# Designing a minibinder against a bacterial beta/gamma crystallin

The starting design was a 64-residue minibinder that lay with its fourth strand against a strand of the target, a beta/gamma crystallin from Gammaproteobacteria. All structures and binding changes described here came from computer prediction, with none measured in the lab.

Target sequence: MMSNLMRSCVAASIVFVAGQANAACKISEHWDFQGQTGVVQDNDYVRFAVQGSPEDRHLPARKNRTFWDPSWRNMISAVELSPNCKAVFFMTPGLGQGHVLVKETTPRLPENINDKTQGMICECTN

Starting binder sequence: MKERYDVRITRRGRVVDFTVIIPINDLDRLVNELRERVPGVSVSIESEEGFMYFFPSEEERARQ

A model of the two together, with the target as the first chain:
């Protein structure tokens, strides 16, 4: 029977499908990718505030496609990155503190940004 | 816990690099001290784990 050879061809097809996956940054509420999850697409800037609020006005303006979602404010503990993606996290307190670039999947964000994020950008290249 | 950080400060095209060993929660204090001593400075910091922290100058923030 040639069925094992046909299964090998199916595995090659799976590889092509995997290469078509959308590049994104997946965020999690708890360490080790636990709790609620969210997906931030490539080039999206999610501001974790009500639009026009004082919290929103403290975030820097960027040219990215912008969304507002106050439900994720100060809640992110982990991030999973698609290949060639990076996440930019805007830290507490306020806009002038700076931002952190995370270049790899991180099951435990460092203490100074864990549960302290005010907004994020997902950026994927290639 | 103290960790090694590679610090780059930039002002008007001049770059100075140095290393500090401090607790992660002292990063903000370091940056504030640098900003006080060198007005208009831009600061970037890389941790041993590869996290890159950026603290842009006031001029850079105004352009964004």
């Amino acid at each position: 029977m040639m069925s094992n050879l046909m299964r090998s061809c199916v595995a090659a097809s799976i590889v092509f499908v995997a290469g078509q996956a959308n590049a994104a940054c997946k965020i999690s509420e708890h360490w080790d990718f636990q709790g609620q999850t969210g997906v931030v697409q490539d080039n999206d800037y999610v501001r974790f505030a009500v639009q026009g609020s004082p919290e929103d006005r403290h975030l820097p303006a960027r040219k990215n496609r912008t969304f507002w979602d106050p439900s994720w404010r100060n809640m992110i503990s982990a991030v999973e990155l698609s290949p060639n993606c990076k996440a930019v996290f805007f830290m507490t307190p306020g806009l002038g503190q700076g931002h952190v670039l995370v270049k790899e999947t991180t099951p435990r964000l460092p203490e100074n940004i864990n549960d302290k994020t005010q907004g994020m950008i997902c950026e994927c290249t290639n | 816990m103290k960790e090694r950080y590679d610090v780059r400060i930039t002002r008007r095209g001049r770059v100075v690099d140095f290393t500090v060993i401090i607790p992660i929660n002292d990063l903000d204090r370091l940056v504030n001290e640098l900003r006080e001593r060198v007005p208009g400075v831009s600061v970037s910091i890389e941790s041993e784990e590869g996290f890159m922290y950026f603290f842009p100058s006031e001029e850079e923030r105004a352009r964004q």

Binder Met52 and Phe54 formed backbone hydrogen bonds with target Leu101 and His99, pairing the strands. Between and beside them, binder Phe51, Tyr53 and Phe55 rested their rings on the target's strands and neighbouring loops. The binder's first helix also took part: Ile24 and Asn25 met the target loop carrying Glu111 and Asn112, while Arg35 hydrogen-bonded to the backbone of target Gly96.

Each design was made from the running best and compared with it, beginning with this starting sequence.

## Design 1: Phe54Tyr

Binder Phe54, replaced here by tyrosine, paired with the backbone of target His99 and lay against His99 and Leu101. The substitution was predicted to weaken binding greatly and was dropped. The variant could not be placed reliably on the target, and the original contacts do not explain why an added hydroxyl cost so much in this setting.

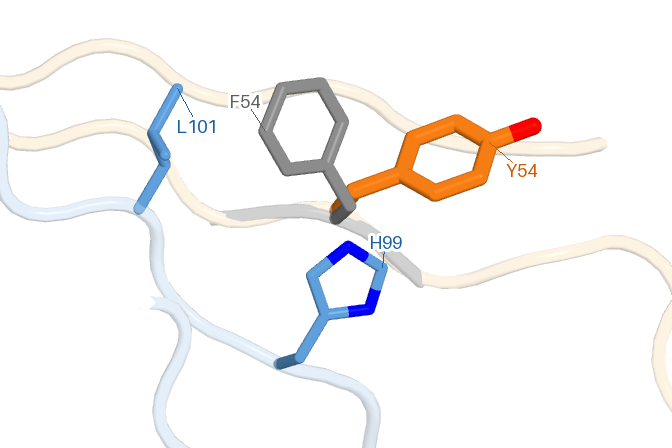
Phe54Tyr with target His99 and Leu101, showing the old side chain in gray, the new one in orange and the target's residues in blue. Throughout, dashed lines are the polar contacts of just the one model drawn; only those that persist from model to model count as bonds in the text.

## Design 2: Asn25Tyr

Tyrosine replaced binder Asn25, a helix residue hydrogen-bonded to target Glu111. Predicted affinity was far lower, with no dependable bound structure, so Asn25 stayed. A long aromatic side chain probably could not put its hydroxyl where the compact amide had met the glutamate.

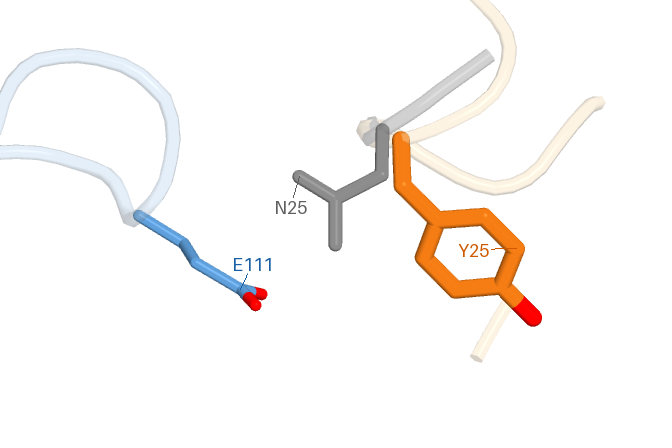
Asn25Tyr beside target Glu111.

## Design 3: Ile24Asn

Binder Ile24, which leaned against target Glu111 and Asn112, became asparagine. This design was predicted to bind better and became the running best.

Asn24 stayed in close contact with target Asn112 and hydrogen-bonded to both its backbone and its side chain. Elsewhere, binder Asn25 settled against Glu111, while binder Phe54 lost contact with Leu101. The likely lesson is that this polar loop offers hydrogen-bonding partners that an amide can use and a hydrocarbon can only cover.

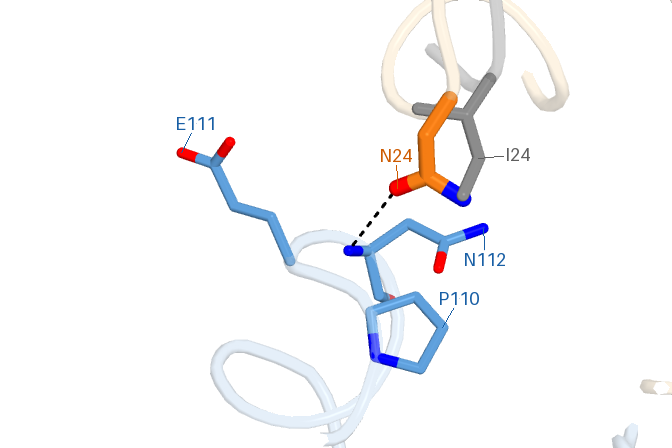
Ile24Asn with target Pro110, Glu111 and Asn112.

## Design 4: Phe55Leu

In the running best, binder Phe55 sat against target Leu95 and Gly98. Changing it to leucine brought a large predicted loss and left the binding arrangement uncertain, so phenylalanine was retained. Glycine leaves the backbone exposed, and a flat ring may cover such a surface better than a branched side chain does.

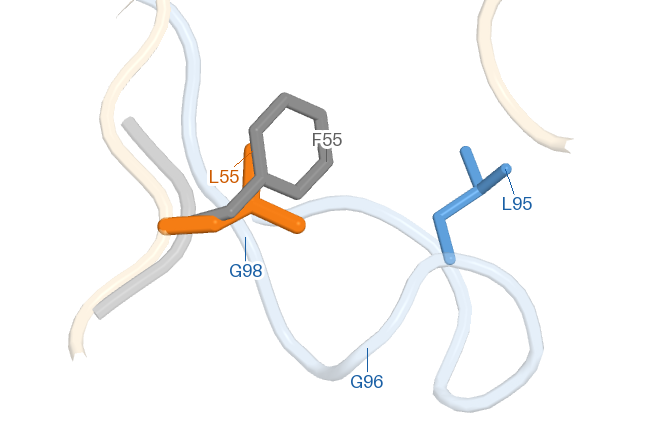
Phe55Leu near target Leu95, Gly96 and Gly98.

## Design 5: Asn24Leu and Asp28Leu

Leucine went into two positions on the binder's first helix: Asn24, hydrogen-bonded to target Asn112, and Asp28, which by now touched target Leu95. The pair was expected to hurt binding severely and was discarded.

No trustworthy complex emerged. Leucine cannot make the side-chain hydrogen bonds of Asn24, which offers a plausible reason, but the substitution at 28 may also have contributed.

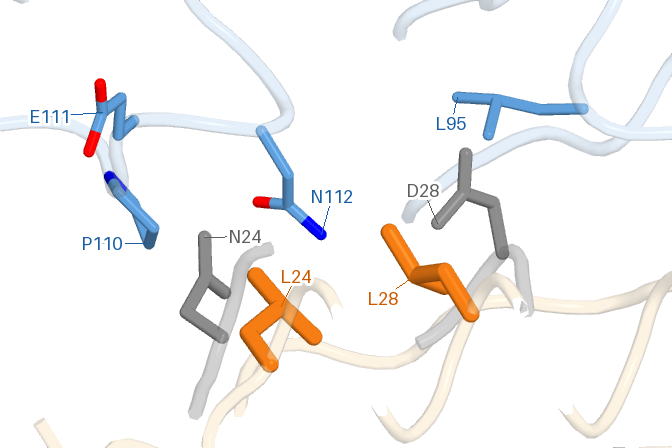
Asn24Leu and Asp28Leu with target Leu95, Pro110, Glu111 and Asn112.

## Design 6: Phe55Trp

Binder Phe55, still lying on target Leu95 and Gly98, was enlarged to tryptophan. The design was predicted to bind much worse, had no reliable placement and was set aside. Taken with the leucine result, this suggested that the site selects for size and shape, since neither hydrophobicity nor aromaticity alone was enough.

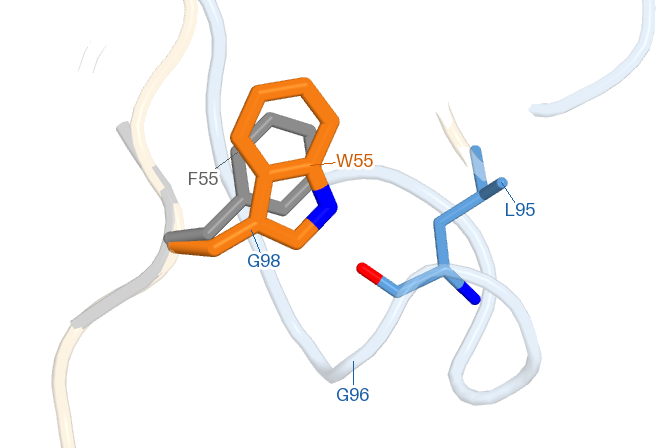
Phe55Trp near target Leu95, Gly96 and Gly98.

## Design 7: Tyr53Glu

Glutamate replaced binder Tyr53, which contacted target Met91, Val100, Asn112 and Ile113 and hydrogen-bonded to Asn112. Predicted affinity fell steeply, and Tyr53 was kept. The bound structure was too uncertain to read, but removing the ring and bringing a charge to a largely nonpolar patch would both plausibly be costly.

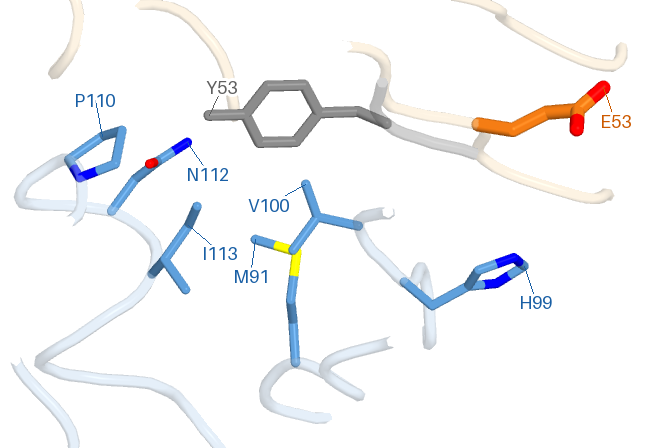
Tyr53Glu among target Met91, Val100, Asn112 and Ile113.

## Design 8: Leu27Tyr

Binder Leu27, in the first helix, only grazed target Asn112 before it was changed to tyrosine. The result was a large predicted loss without a credible bound arrangement, so leucine remained. So faint a contact explains little, although the larger ring might have crowded the interface or disturbed the binder's own packing.

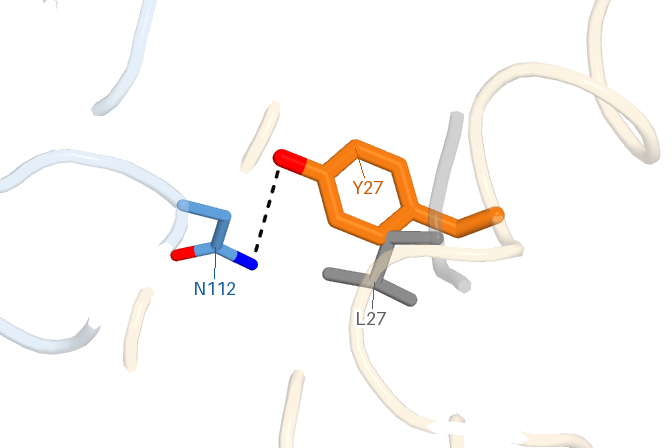
Leu27Tyr beside target Asn112.

## Design 9: Tyr53Ile and Phe54Tyr

Two neighbours on the binder's pairing strand changed together. Tyr53 had reached target Met91, Val100, Asn112 and Ile113, and Phe54 had paired with and rested on His99. The combination was predicted to weaken binding sharply and was not carried forward.

Its position on the target was unresolved. Isoleucine lacks tyrosine's ring and hydroxyl, but Phe54Tyr had already brought a predicted loss alone, so the effect cannot be assigned to either substitution.

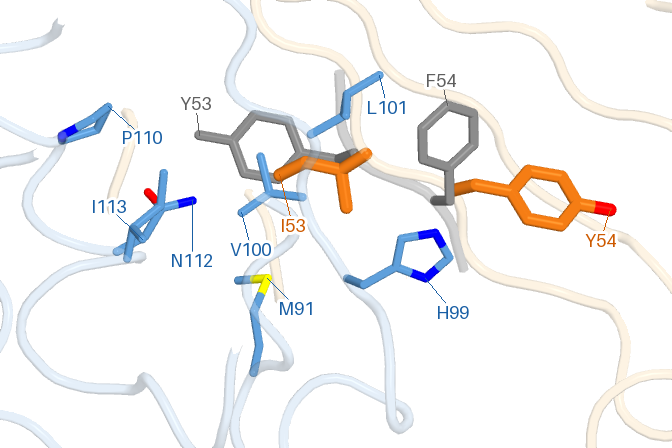
Tyr53Ile and Phe54Tyr with target Met91, His99, Val100 and Asn112.

## Design 10: Glu49Arg

Binder Glu49, in the loop before the pairing strand, had no persistent contact with the target. Replacing it with arginine was expected to help, and this design became the running best, with Asn24 already in place.

Arg49 reached target Pro110. Binder Phe55 also gained contact with Gly96, while binder Tyr53 lost its contact with Ile113. Arginine's long side chain may have added useful surface at the edge of the interface. The charge reversal could also have mattered, though no salt bridge from Arg49 appeared.

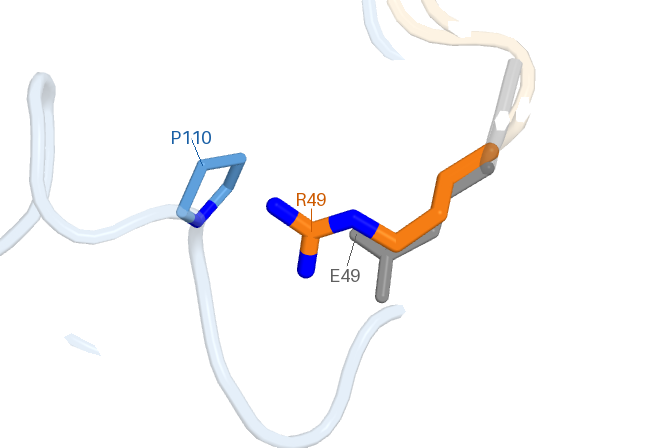
Glu49Arg beside target Pro110.

## Design 11: Met52Glu and Phe54Tyr

These substitutions changed the binder residues that joined the two strands. Met52 paired with and lay against target Leu101, and Phe54 did the same with His99. Together they were predicted to strengthen binding, and both entered the running best.

The backbone pairing survived, as did the side-chain contacts with Leu101 and His99. Glu52 also reached target Lys103 and formed a salt bridge with it, and binder Arg61 came to rest on target Gln97.

Complementary charge is an attractive explanation, but Met52Glu was never tried alone. Tyr54, unfavourable in the earlier predictions, was at least tolerated here, which suggests that its effect depended on the surrounding sequence.

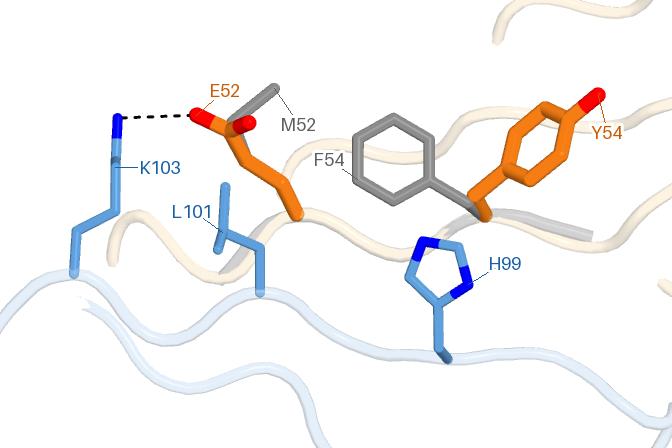
Met52Glu and Phe54Tyr with target His99, Leu101 and Lys103.

## Design 12: Pro56Val

Valine replaced binder Pro56, a loop residue just past the pairing strand that lightly brushed target Gln97 and Gly98. This variant was predicted to bind far worse and could not be positioned with confidence, so proline stayed. Its slight contacts hardly account for that outcome, but proline restricts the backbone and may have held the end of the strand in a useful shape.

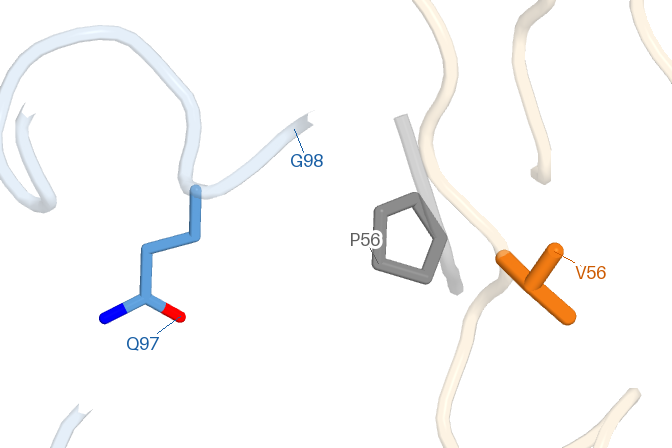
Pro56Val near target Gln97 and Gly98.

## Design 13: Phe55Leu

Leucine was tried again at binder position 55, where phenylalanine now touched target Met91, Gly96 and Gly98. Predicted affinity was again much lower, with no reliable complex, and the running best was unchanged. The apparent need for this ring's shape had persisted despite changes elsewhere in the binder.

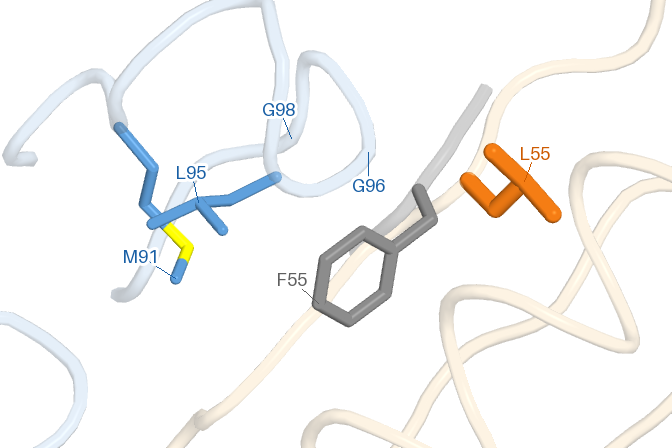
Phe55Leu with target Met91, Leu95, Gly96 and Gly98.

## Design 14: Tyr53Phe and Arg61Ala

Binder Tyr53, which contacted target Met91, Val100 and Asn112 and hydrogen-bonded to the last, became phenylalanine. Arg61, resting on target Gln97 from the binder's second helix, became alanine. The pair gave a predicted loss and was dropped.

Phe53 preserved the ring's contacts but not the hydrogen bond, and Ala61 scarcely reached Gln97. Binder Glu52 also packed less closely against Lys103. Either the missing hydroxyl or the shortened side chain could have been responsible.

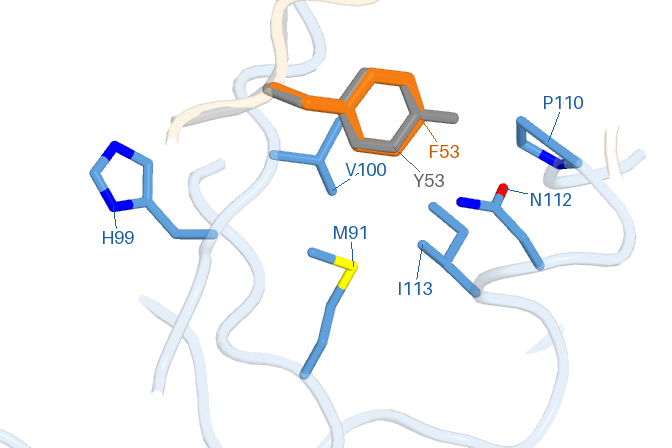
Tyr53Phe among target Met91, Val100 and Asn112.

## Design 15: Phe51Tyr

Binder Phe51, whose ring lay on target Val102, Thr106 and Pro110, was changed to tyrosine. Predicted binding was essentially unchanged, and the running best kept phenylalanine. Tyr51 touched the same residues without adding a hydrogen bond to the target, suggesting that the ring did the work and the hydroxyl was merely accommodated.

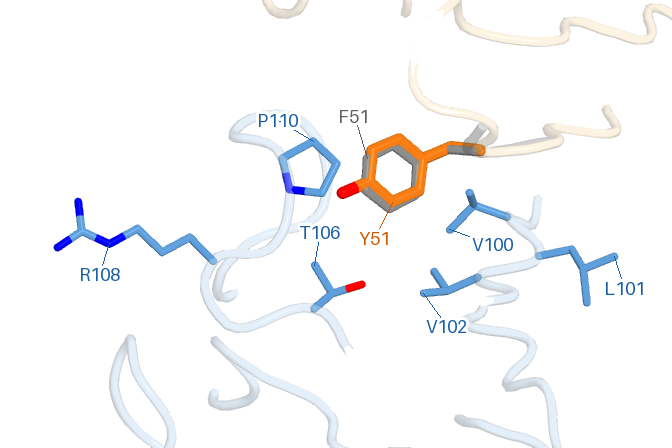
Phe51Tyr with target Val102, Thr106 and Pro110.

## Design 16: Asn24Ile and Leu27Ile

Isoleucine replaced both binder Asn24 and Leu27. Asn24 had been hydrogen-bonded to the backbone of target Glu111 and Asn112 and to the Asn112 side chain, while Leu27 only skimmed Asn112. The design was predicted to bind worse and was not kept.

Ile24 lay against Glu111 and Asn112 without those hydrogen bonds, and Ile27 remained a marginal contact. Since design 3 had isolated the opposite change at 24, losing the amide is the likelier cause, although Ile27 may have played a part.

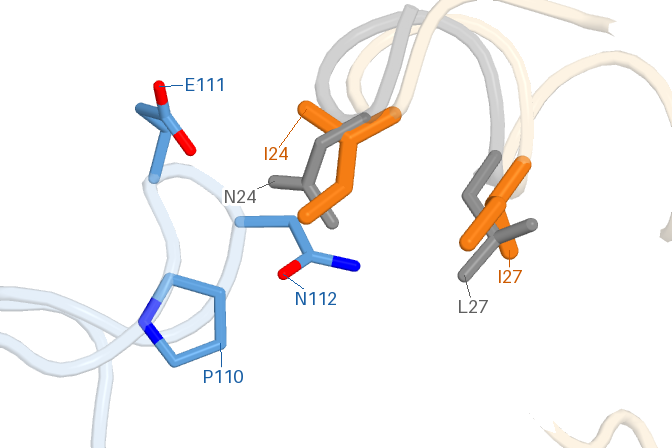
Asn24Ile and Leu27Ile near target Pro110, Glu111 and Asn112.

## Design 17: Tyr53Ala

Binder Tyr53 was cut back to alanine where it had covered target Met91 and Val100 and hydrogen-bonded to Asn112. This was expected to hurt binding greatly, and tyrosine was retained. As with every design lacking a ring at 53, no convincing bound structure was found, which suggests that the ring anchored the strand.

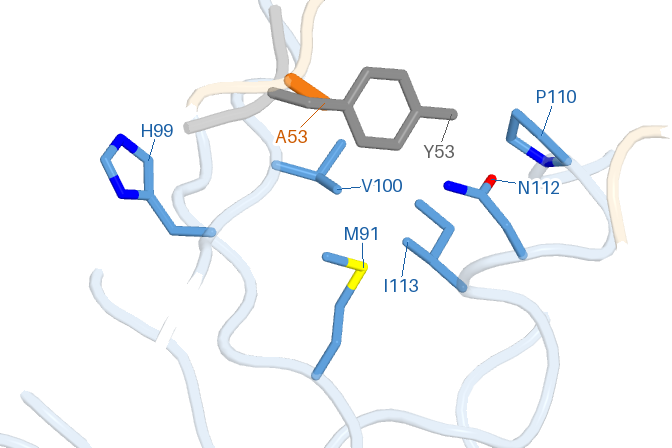
Tyr53Ala among target Met91, Val100 and Asn112.

## The resulting binder

The overall best was design 11, carrying Ile24Asn, Glu49Arg, Met52Glu and Phe54Tyr. It was predicted to bind far better than the starting design, and its interface was modelled with confidence.

Final binder sequence: MKERYDVRITRRGRVVDFTVIIPNNDLDRLVNELRERVPGVSVSIESERGFEYYFPSEEERARQ

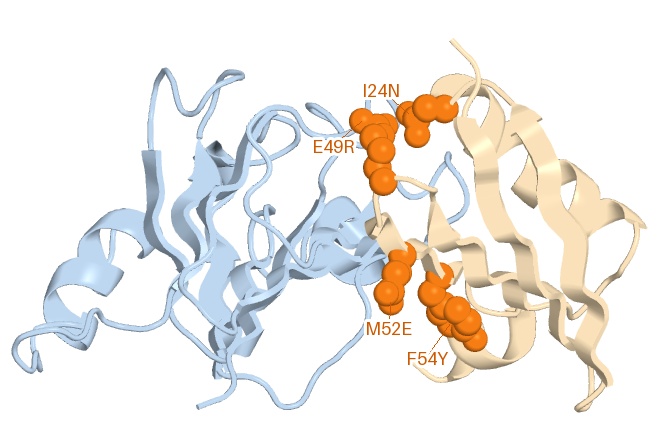
The whole final complex, with the target in pale blue, the binder in pale orange and the side chains that differ from the start as orange spheres.

## What this target wants from a binder

The predictions favoured a binder strand paired through positions 52 and 54 with target Leu101 and His99, with aromatic side chains at 51, 53 and 55. Position 51 accepted phenylalanine or tyrosine over target Val102, Thr106 and Pro110. Position 53 did best with tyrosine, which covered target Met91 and Val100 while hydrogen-bonding to Asn112. Position 55 favoured phenylalanine against target Met91, Gly96 and Gly98.

Around this core, the predictions favoured polar partners, especially asparagines at binder positions 24 and 25 for the target's Glu111 and Asn112 loop. Binder Glu52, opposite target Lys103, was favoured together with Tyr54. Arg49 also gave a predicted gain, although its contact with Pro110 was not a steady feature of the final interface.

The predictions argued against removing the ring at 53, using leucine or tryptophan at 55, putting tyrosine at 25 or 27, and replacing Asn24 with a hydrophobic residue. They also favoured keeping Pro56, despite how little of the target it touched.